Nanobody mutations against a mycobacterial TrmB domain protein

The target was the transcription regulator TrmB N-terminal domain-containing protein from an unclassified Mycobacterium. The sequence used, possibly a single domain, was: MSVNGLSPQDIAMAVLCCADGPLSTRALTERINVNREPVLTHERVYDALLELHRRGLVERRKSGRQAYWHVDYWQADAYWESVDRDAQVEVGDSH

The binder was a 113-residue nanobody (VHH), starting from: DVQLQASGGGSVQAGGSLRLSCVASQNINTFYYMGWYRQVPGSQRERVALIYNDNTKYAGSVEGRFTISRDNAKNSIYLQMNNLKPEDSAVYYCRASNPRAYWGQGTQVTVSS

Predicted complex (target, then binder):
Amino acid sequence: MSVNGLSPQDIAMAVLCCADGPLSTRALTERINVNREPVLTHERVYDALLELHRRGLVERRKSGRQAYWHVDYWQADAYWESVDRDAQVEVGDSH
Amino acid sequence: DVQLQASGGGSVQAGGSLRLSCVASQNINTFYYMGWYRQVPGSQRERVALIYNDNTKYAGSVEGRFTISRDNAKNSIYLQMNNLKPEDSAVYYCRASNPRAYWGQGTQVTVSS
Repeated sequence: MSVNGLSPQDIAMAVLCCADGPLSTRALTERINVNREPVLTHERVYDALLELHRRGLVERRKSGRQAYWHVDYWQADAYWESVDRDAQVEVGDSH
Repeated sequence: DVQLQASGGGSVQAGGSLRLSCVASQNINTFYYMGWYRQVPGSQRERVALIYNDNTKYAGSVEGRFTISRDNAKNSIYLQMNNLKPEDSAVYYCRASNPRAYWGQGTQVTVSS
């Protein structure tokens, strides 16, 4: 449960960061639910995306009838500095 | 290991233009984003421009004057700097992230009054 204790927002961010480009809500939901129990509904994923957008962490683009989402690396400055700092942790002395 | 090589700096009078280049040692499609940062001695490095997917973003102080671009075939990004001002003088660094940060060597830009 601790690994699955991530919020829907955290899960959506992780998938979006690894995507090659913007994802529709449907495509994101499908990717999130690969080998996942319990599954997240489309509605829960959409609500998470709206909150991420309100927080400035993702951008929303409309193409036809679908909304497409991608990470807003500019607005998410503090988030990405935190992720970058964690990724740079390696074996060896620190300051 | 990822290497980034920045070039194109130099001296120019105010109002002039310069074009910076940054060549990566690997396919730039593997990075979440790339960008340009600048630093004046004694100050923190500041973000100038980012490019990711089809998006470009700029600091307000350079918007309308600077253009970041990408050429995947050359594993490169560029910064076209127009209407340069003395306050644009700095060492410019390119960055890539996946999410680990990789930084290029700086290239000096000096804009005279």

The target site was mostly helical, comprising A14, C17, C18, Y73, W74, A76, D77, W80, E81 and D84, with L6 and D72 in loops. Numbering is sequential along each chain and follows no antibody scheme. All structures and outcomes here were computed predictions, not laboratory measurements.

At the start, binder CDR1 residues Y32 and Y33 and CDR2 residues L50 and Y52 gathered around target Y73. Binder framework residue R47 engaged target W74 and D77, while CDR3 residues P99 and A101 reached target V83 and D84. Each candidate was made from the best design so far and compared with it.

Candidate 1. Variant Y52→D + Y58→G was predicted to be strongly affinity-lowering. In CDR2, binder Y52 had hydrogen-bonded to target D72 and rested against Y73, while binder Y58 only grazed target W74. The variant could not be placed reliably. Removing both rings and setting a carboxylate near acidic D72 were plausible costs, but their effects were not separated.

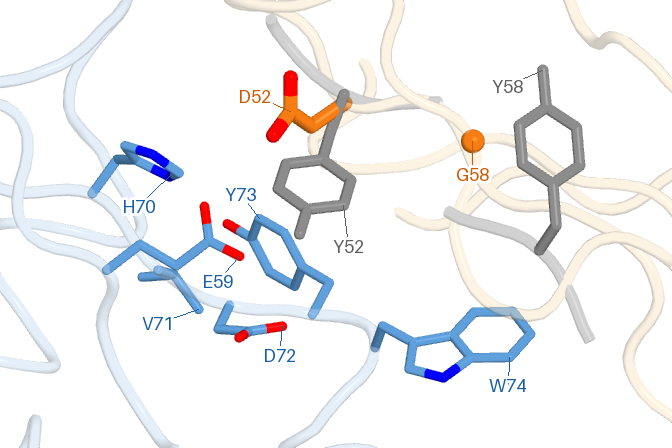
Y52→D + Y58→G laid onto the earlier pose near target D72, Y73 and W74, with old side chains gray, new ones orange and target residues blue. In every panel, a dashed line is a polar contact in that particular model; the text counts only contacts that most of the models share.

Candidate 2. The Y33→L + K57→R variant, set against the starting design, was modelled as a weaker binder. Binder Y33 had leaned on target Y73, and binder K57 in CDR2 had formed a salt bridge with target E59 while lying against W74. No dependable pose emerged. Arginine kept the charge, so its bulkier tip or the lost tyrosine ring may have been responsible.

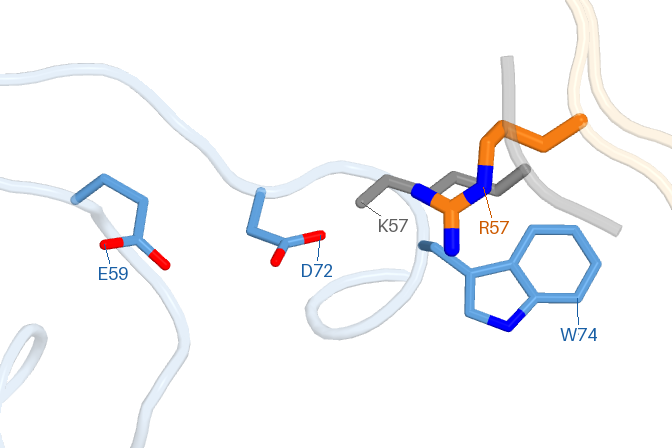
K57→R with target E59, D72 and W74.

Candidate 3. Assessed the Y52→M variant; the predicted verdict was detrimental. Methionine offered a flexible hydrophobic chain in place of the tyrosine that had met target Y73 and hydrogen-bonded to D72. Its own contacts remained uncertain, but this single mutation suggested that hydrophobicity alone was not enough at binder position 52.

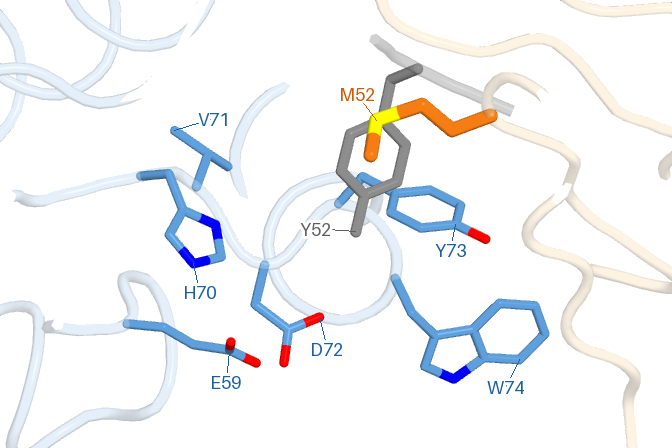
Y52→M beside target D72, Y73 and W74.

Candidate 4. Predicted binding under L50→S was severely impaired. Binder L50 had nestled against target Y73 and W74, and the serine variant found no convincing placement. A small polar side chain covers aromatic rings poorly, so the likely cost was lost nonpolar packing. With no accompanying mutation, the result pointed directly at this leucine.

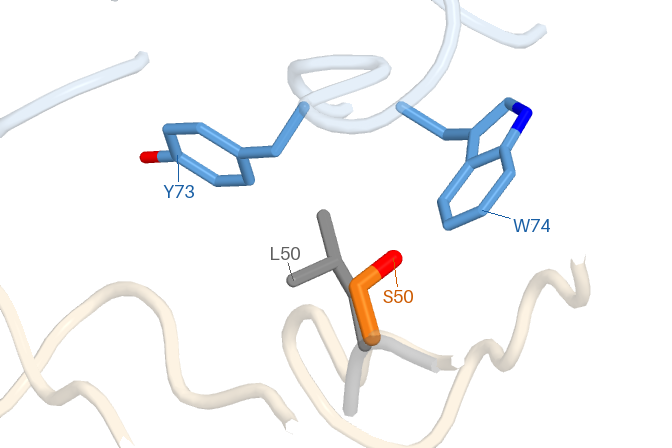
L50→S laid onto the earlier pose, with target Y73 and W74.

Candidate 5. With Y52→D + A101→V, computed binding came out weaker than for the starting design. Binder Y52 had contacted target D72 and Y73, and binder A101 had hydrogen-bonded to target D84 through its backbone, which valine could in principle still do. The new pose was unreliable. Aspartate near target D72 was again a suspect, though the contacts did not explain why the drop was smaller than in candidate 1.

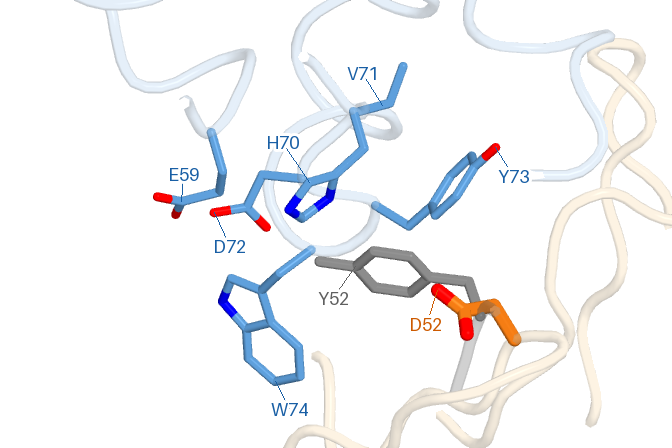
Y52→D near target E59, D72 and Y73.

Candidate 6. Variant S97→R was predicted to be affinity-enhancing. Binder S97 in CDR3 had made no persistent contact, whereas arginine lay against target W80 and formed a salt bridge with D84. Its long, positively charged side chain appeared well matched to a helix face bearing a tryptophan and a carboxylate one turn apart. R97 was carried forward in the new best design so far.

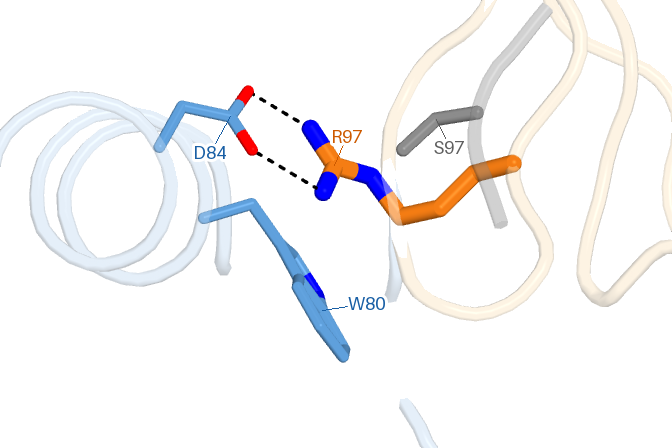
S97→R with target W80 and D84.

Candidate 7. The Y52→I + R100→Y variant was modelled as a much weaker binder than the best design so far. In that design, binder Y52 still rested on target Y73, and binder R100 in CDR3 had no regular partner. The variant gave no trustworthy pose. Isoleucine, branched close to the backbone, may have fitted poorly against Y73, but an effect of the new tyrosine on CDR3 could not be excluded.

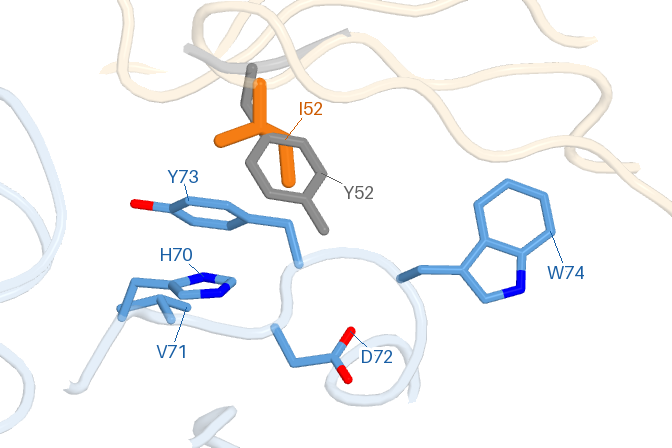
Y52→I laid onto the earlier pose, near target D72, Y73 and W74.

Candidate 8. Assessed Y32→W + Y33→E; the computed verdict was strongly detrimental. Binder Y32 had sat among target C17, Y73 and W80, with binder Y33 also against Y73. The new contacts could not be established. Tryptophan may have been too large for that space, and glutamate replaced an aromatic ring with negative charge near target D77. Either could have disrupted the CDR1 fit.

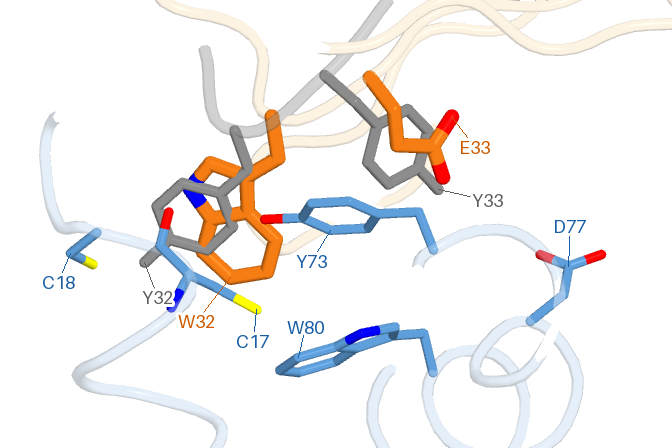
Y32→W + Y33→E among target C17, Y73, D77 and W80.

Candidate 9. Binding under Y32→R + L50→F was predicted to be greatly impaired. Binder Y32 had contacted target C17, Y73 and W80, and binder L50 had covered target Y73 and W74. No clear binding mode remained. Arginine would have brought charge into a largely nonpolar patch, while phenylalanine may have crowded the space that leucine occupied.

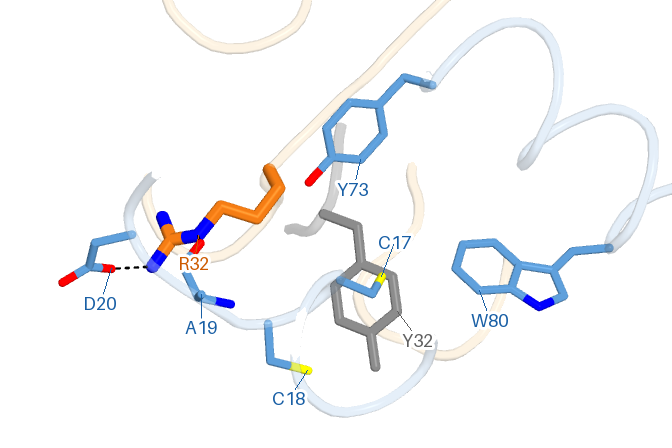
Y32→R near target C17, C18, Y73 and W80.

Candidate 10. With L50→F + Y52→F, modelled binding came out far weaker than for the best design so far. Both original binder residues had touched target Y73, with L50 also reaching W74. Although both replacements were hydrophobic, the variant lacked a credible pose. A second large drop involving F50 was consistent with a size limit there, but neither candidate tested it alone, and the missing hydroxyl at position 52 may also have mattered.

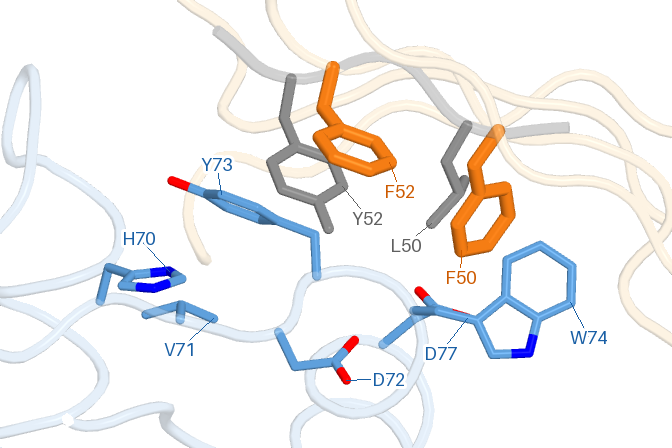
L50→F + Y52→F with target D72, Y73, W74 and D77.

Candidate 11. Variant Y52→L + R100→M was computed to be affinity-enhancing. Binder L52 kept the contact with target Y73, and M100 brushed target D84 where arginine had made no lasting contact. The pose shifted: binder Y32 left target Y73 and gained A14 and C18, while binder Y33 gained a hydrogen bond to target D77. Binder R47 lost its packing against D77, and binder K57 its salt bridge to target E59. The benefit may have come from this reseating, although neither mutation could be credited alone. Both were carried forward.

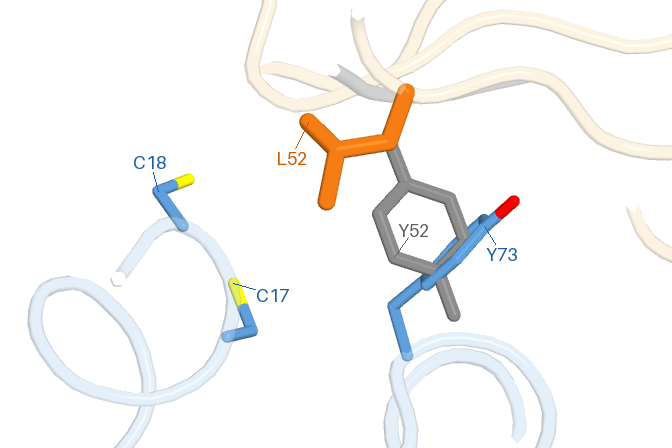
Y52→L with the old binder laid onto the new pose, beside target C17, C18 and Y73.

Candidate 12. The Y33→L + L50→Y variant, set against the best design so far, was a far weaker binder in the prediction. Binder Y33 had lain against target Y73 and D77, hydrogen-bonding to the latter. Binder L50 had contacted target Y73 and W74, with a backbone hydrogen bond to Y73. The variant's placement was uncertain. Leucine at 33 had no hydroxyl to offer, and tyrosine at 50 may have posed the same problem of bulk as phenylalanine.

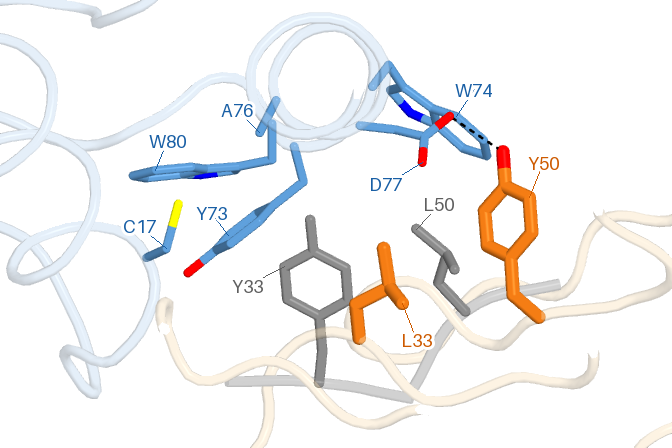
Y33→L + L50→Y near target Y73, W74, D77 and W80.

Candidate 13. Assessed N98→G; the predicted verdict was severely detrimental. Binder N98 in CDR3 had no consistent contact with the target, yet the glycine variant could not be positioned with confidence. Contacts did not explain this result. One possibility was that glycine loosened the loop holding the neighbouring R97 and P99 against the target.

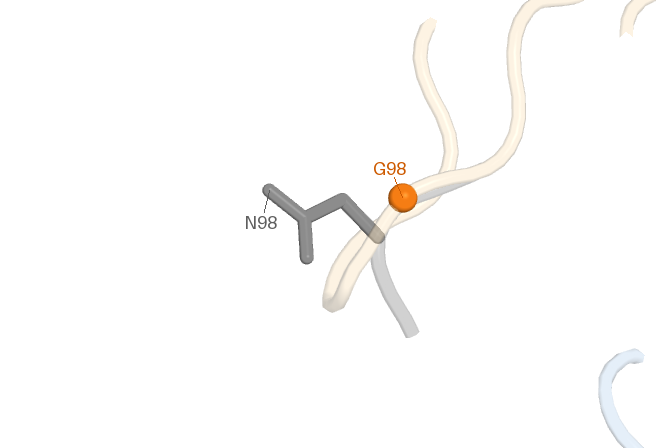
N98→G, with no target residue close enough to be drawn.

Candidate 14. Modelled binding under L52→F + P99→S was heavily impaired. Binder F52 still met target Y73, but S99 lost the contact that proline had made with target W80. The pose moved, returning binder Y32 to target Y73 and away from A14, and binder L50 lost both its packing and its backbone hydrogen bond to Y73. The larger ring may have displaced CDR2, or serine may have relaxed CDR3.

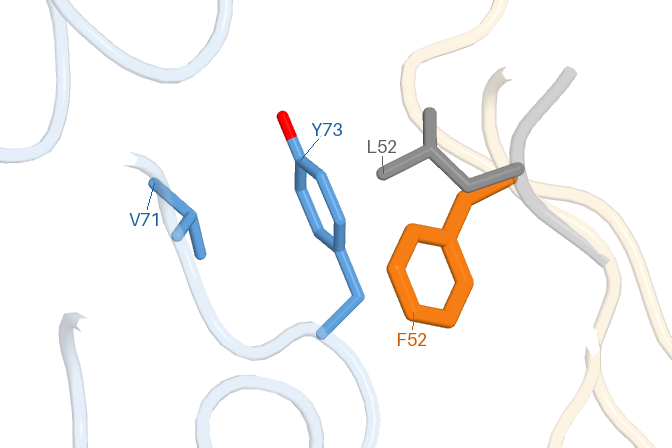
L52→F with the old binder laid onto the new pose, near target V71 and Y73.

Candidate 15. With R97→A, predicted binding came out much weaker than for the best design so far. Binder R97 had formed salt bridges with target D77 and D84, lain against W80 and hydrogen-bonded to its backbone. Alanine maintained none of this, and binder Y32 also lost target A14 and W80. New packing of binder R95 on target D77 and binder P99 on target A14 did not compensate. Together with candidate 6, this supported a need for reach and positive charge here.

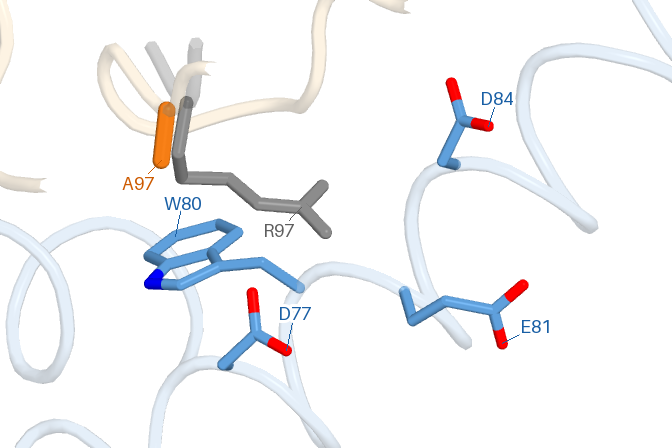
R97→A with target D77, W80, E81 and D84.

Candidate 16. Variant P99→I was predicted to be sharply affinity-lowering. Isoleucine contacted target W80 as proline had, and binder R47 regained its packing against target D77. However, binder R97 lost its salt bridge to D77, and binder L50 its backbone hydrogen bond to target Y73. Touching W80 therefore seemed insufficient, and proline's restricted backbone probably helped to shape CDR3.

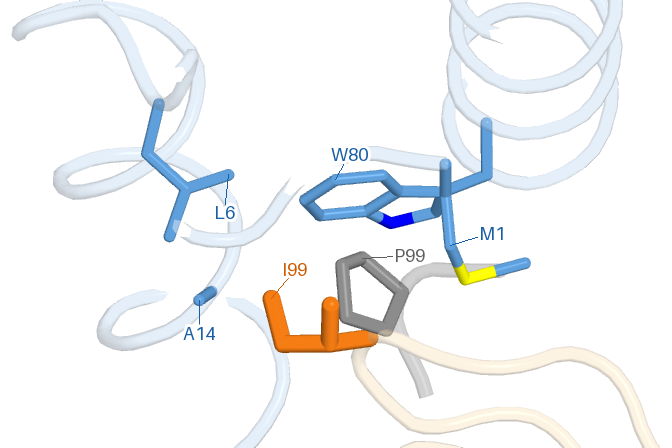
P99→I among target M1, L6, A14 and W80.

Candidate 17. The I51→K + A59→L variant was modelled as a much weaker binder than the best design so far. These CDR2 residues had made only glancing contacts, I51 with target Y73 and A59 with target W74. Those contacts explained little, and no reliable new pose was available. Position 51 commonly faces into the nanobody fold, so lysine may have disturbed the support for its neighbours, though added bulk at 59 was another possibility.

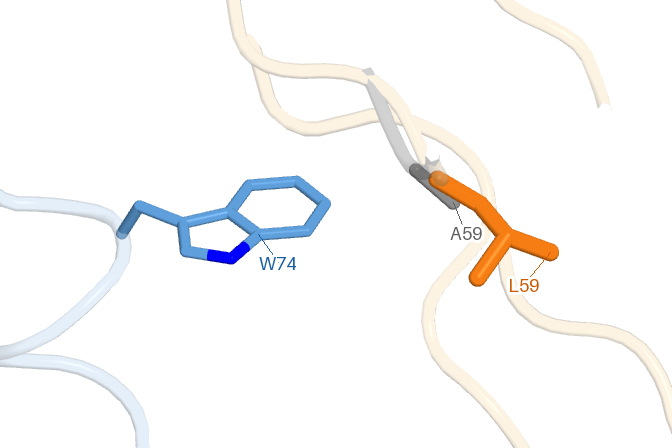
A59→L laid onto the earlier pose, beside target W74.

Candidate 18. Assessed L52→D + R95→I; the computed verdict was strongly detrimental. Binder L52 had rested against target Y73, and binder R95 in CDR3 had formed a salt bridge with target D77. The resulting complex was too uncertain to read. Both mutations shifted the binder's charge in the negative direction opposite an acidic site, and aspartate also removed hydrophobic surface, so each was a plausible contributor.

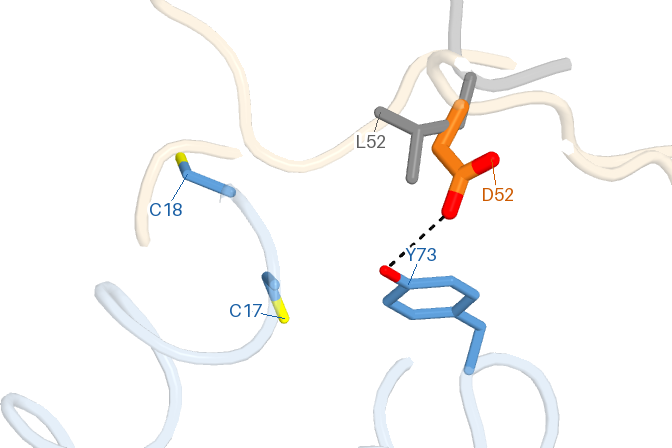
L52→D near target C17, C18 and Y73.

Candidate 19. Predicted binding under Y32→F + M100→R was improved. Binder F32 kept the contacts with target A14, C18 and W80 but no longer met C17. The restored R100 only skimmed target D84, as methionine had. Dropping a hydroxyl may have suited the nonpolar patch, and arginine may have added attraction to the acidic helix, but the contacts did not settle the cause. Both mutations were kept.

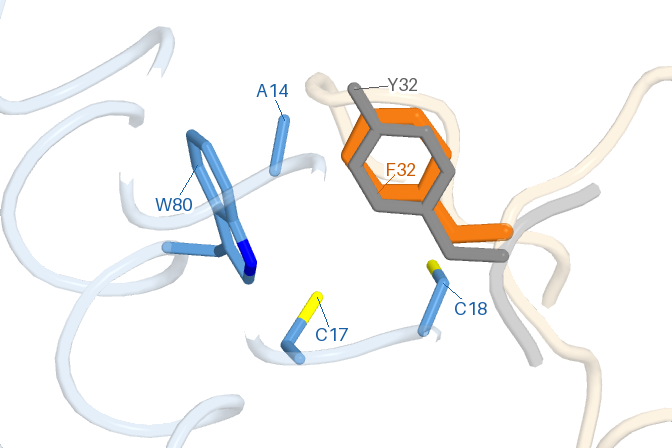
Y32→F with target A14, C17, C18 and W80.

Candidate 19 was the best design overall. With position 100 back to arginine, it differed from the start by Y32→F + Y52→L + S97→R. It was predicted to bind far better than the starting design, with moderate confidence in the modelled interface.

Final sequence: DVQLQASGGGSVQAGGSLRLSCVASQNINTFFYMGWYRQVPGSQRERVALILNDNTKYAGSVEGRFTISRDNAKNSIYLQMNNLKPEDSAVYYCRARNPRAYWGQGTQVTVSS

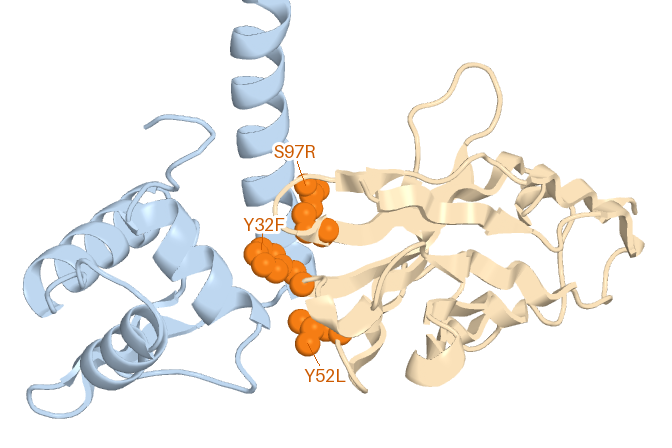
The whole final complex, with the target pale blue, the binder pale orange and side chains that differ from the start as orange spheres.

The predictions favored a binder that covered the target's aromatic residues with closely fitting hydrophobic side chains. Binder F32 met target A14, C18 and W80, binder L50 covered target Y73 and W74, and binder L52 lay against target C18 and Y73. Binder Y33 supplied both packing on Y73 and a hydrogen bond to target D77. Binder Y37 and N55, never varied, added hydrogen bonds to target D77 and Y73 respectively.

They also favored long, positive side chains opposite the target's acids. Binder R97 had the clearest support, lying along target W80 and pairing with D77, E81 and D84. Binder R95 paired with target D77 and E81, binder R47 with D77, and binder K57 with D72. In CDR3, N98 and P99 were worth keeping, probably for loop shape.

Single mutations argued against serine at binder position 50, methionine at 52, alanine at 97, glycine at 98 and isoleucine at 99. Paired mutations suggested, less firmly, avoiding acidic residues at 33 and 52, aromatic rings at 50, leucine at 33, and tryptophan or arginine at 32.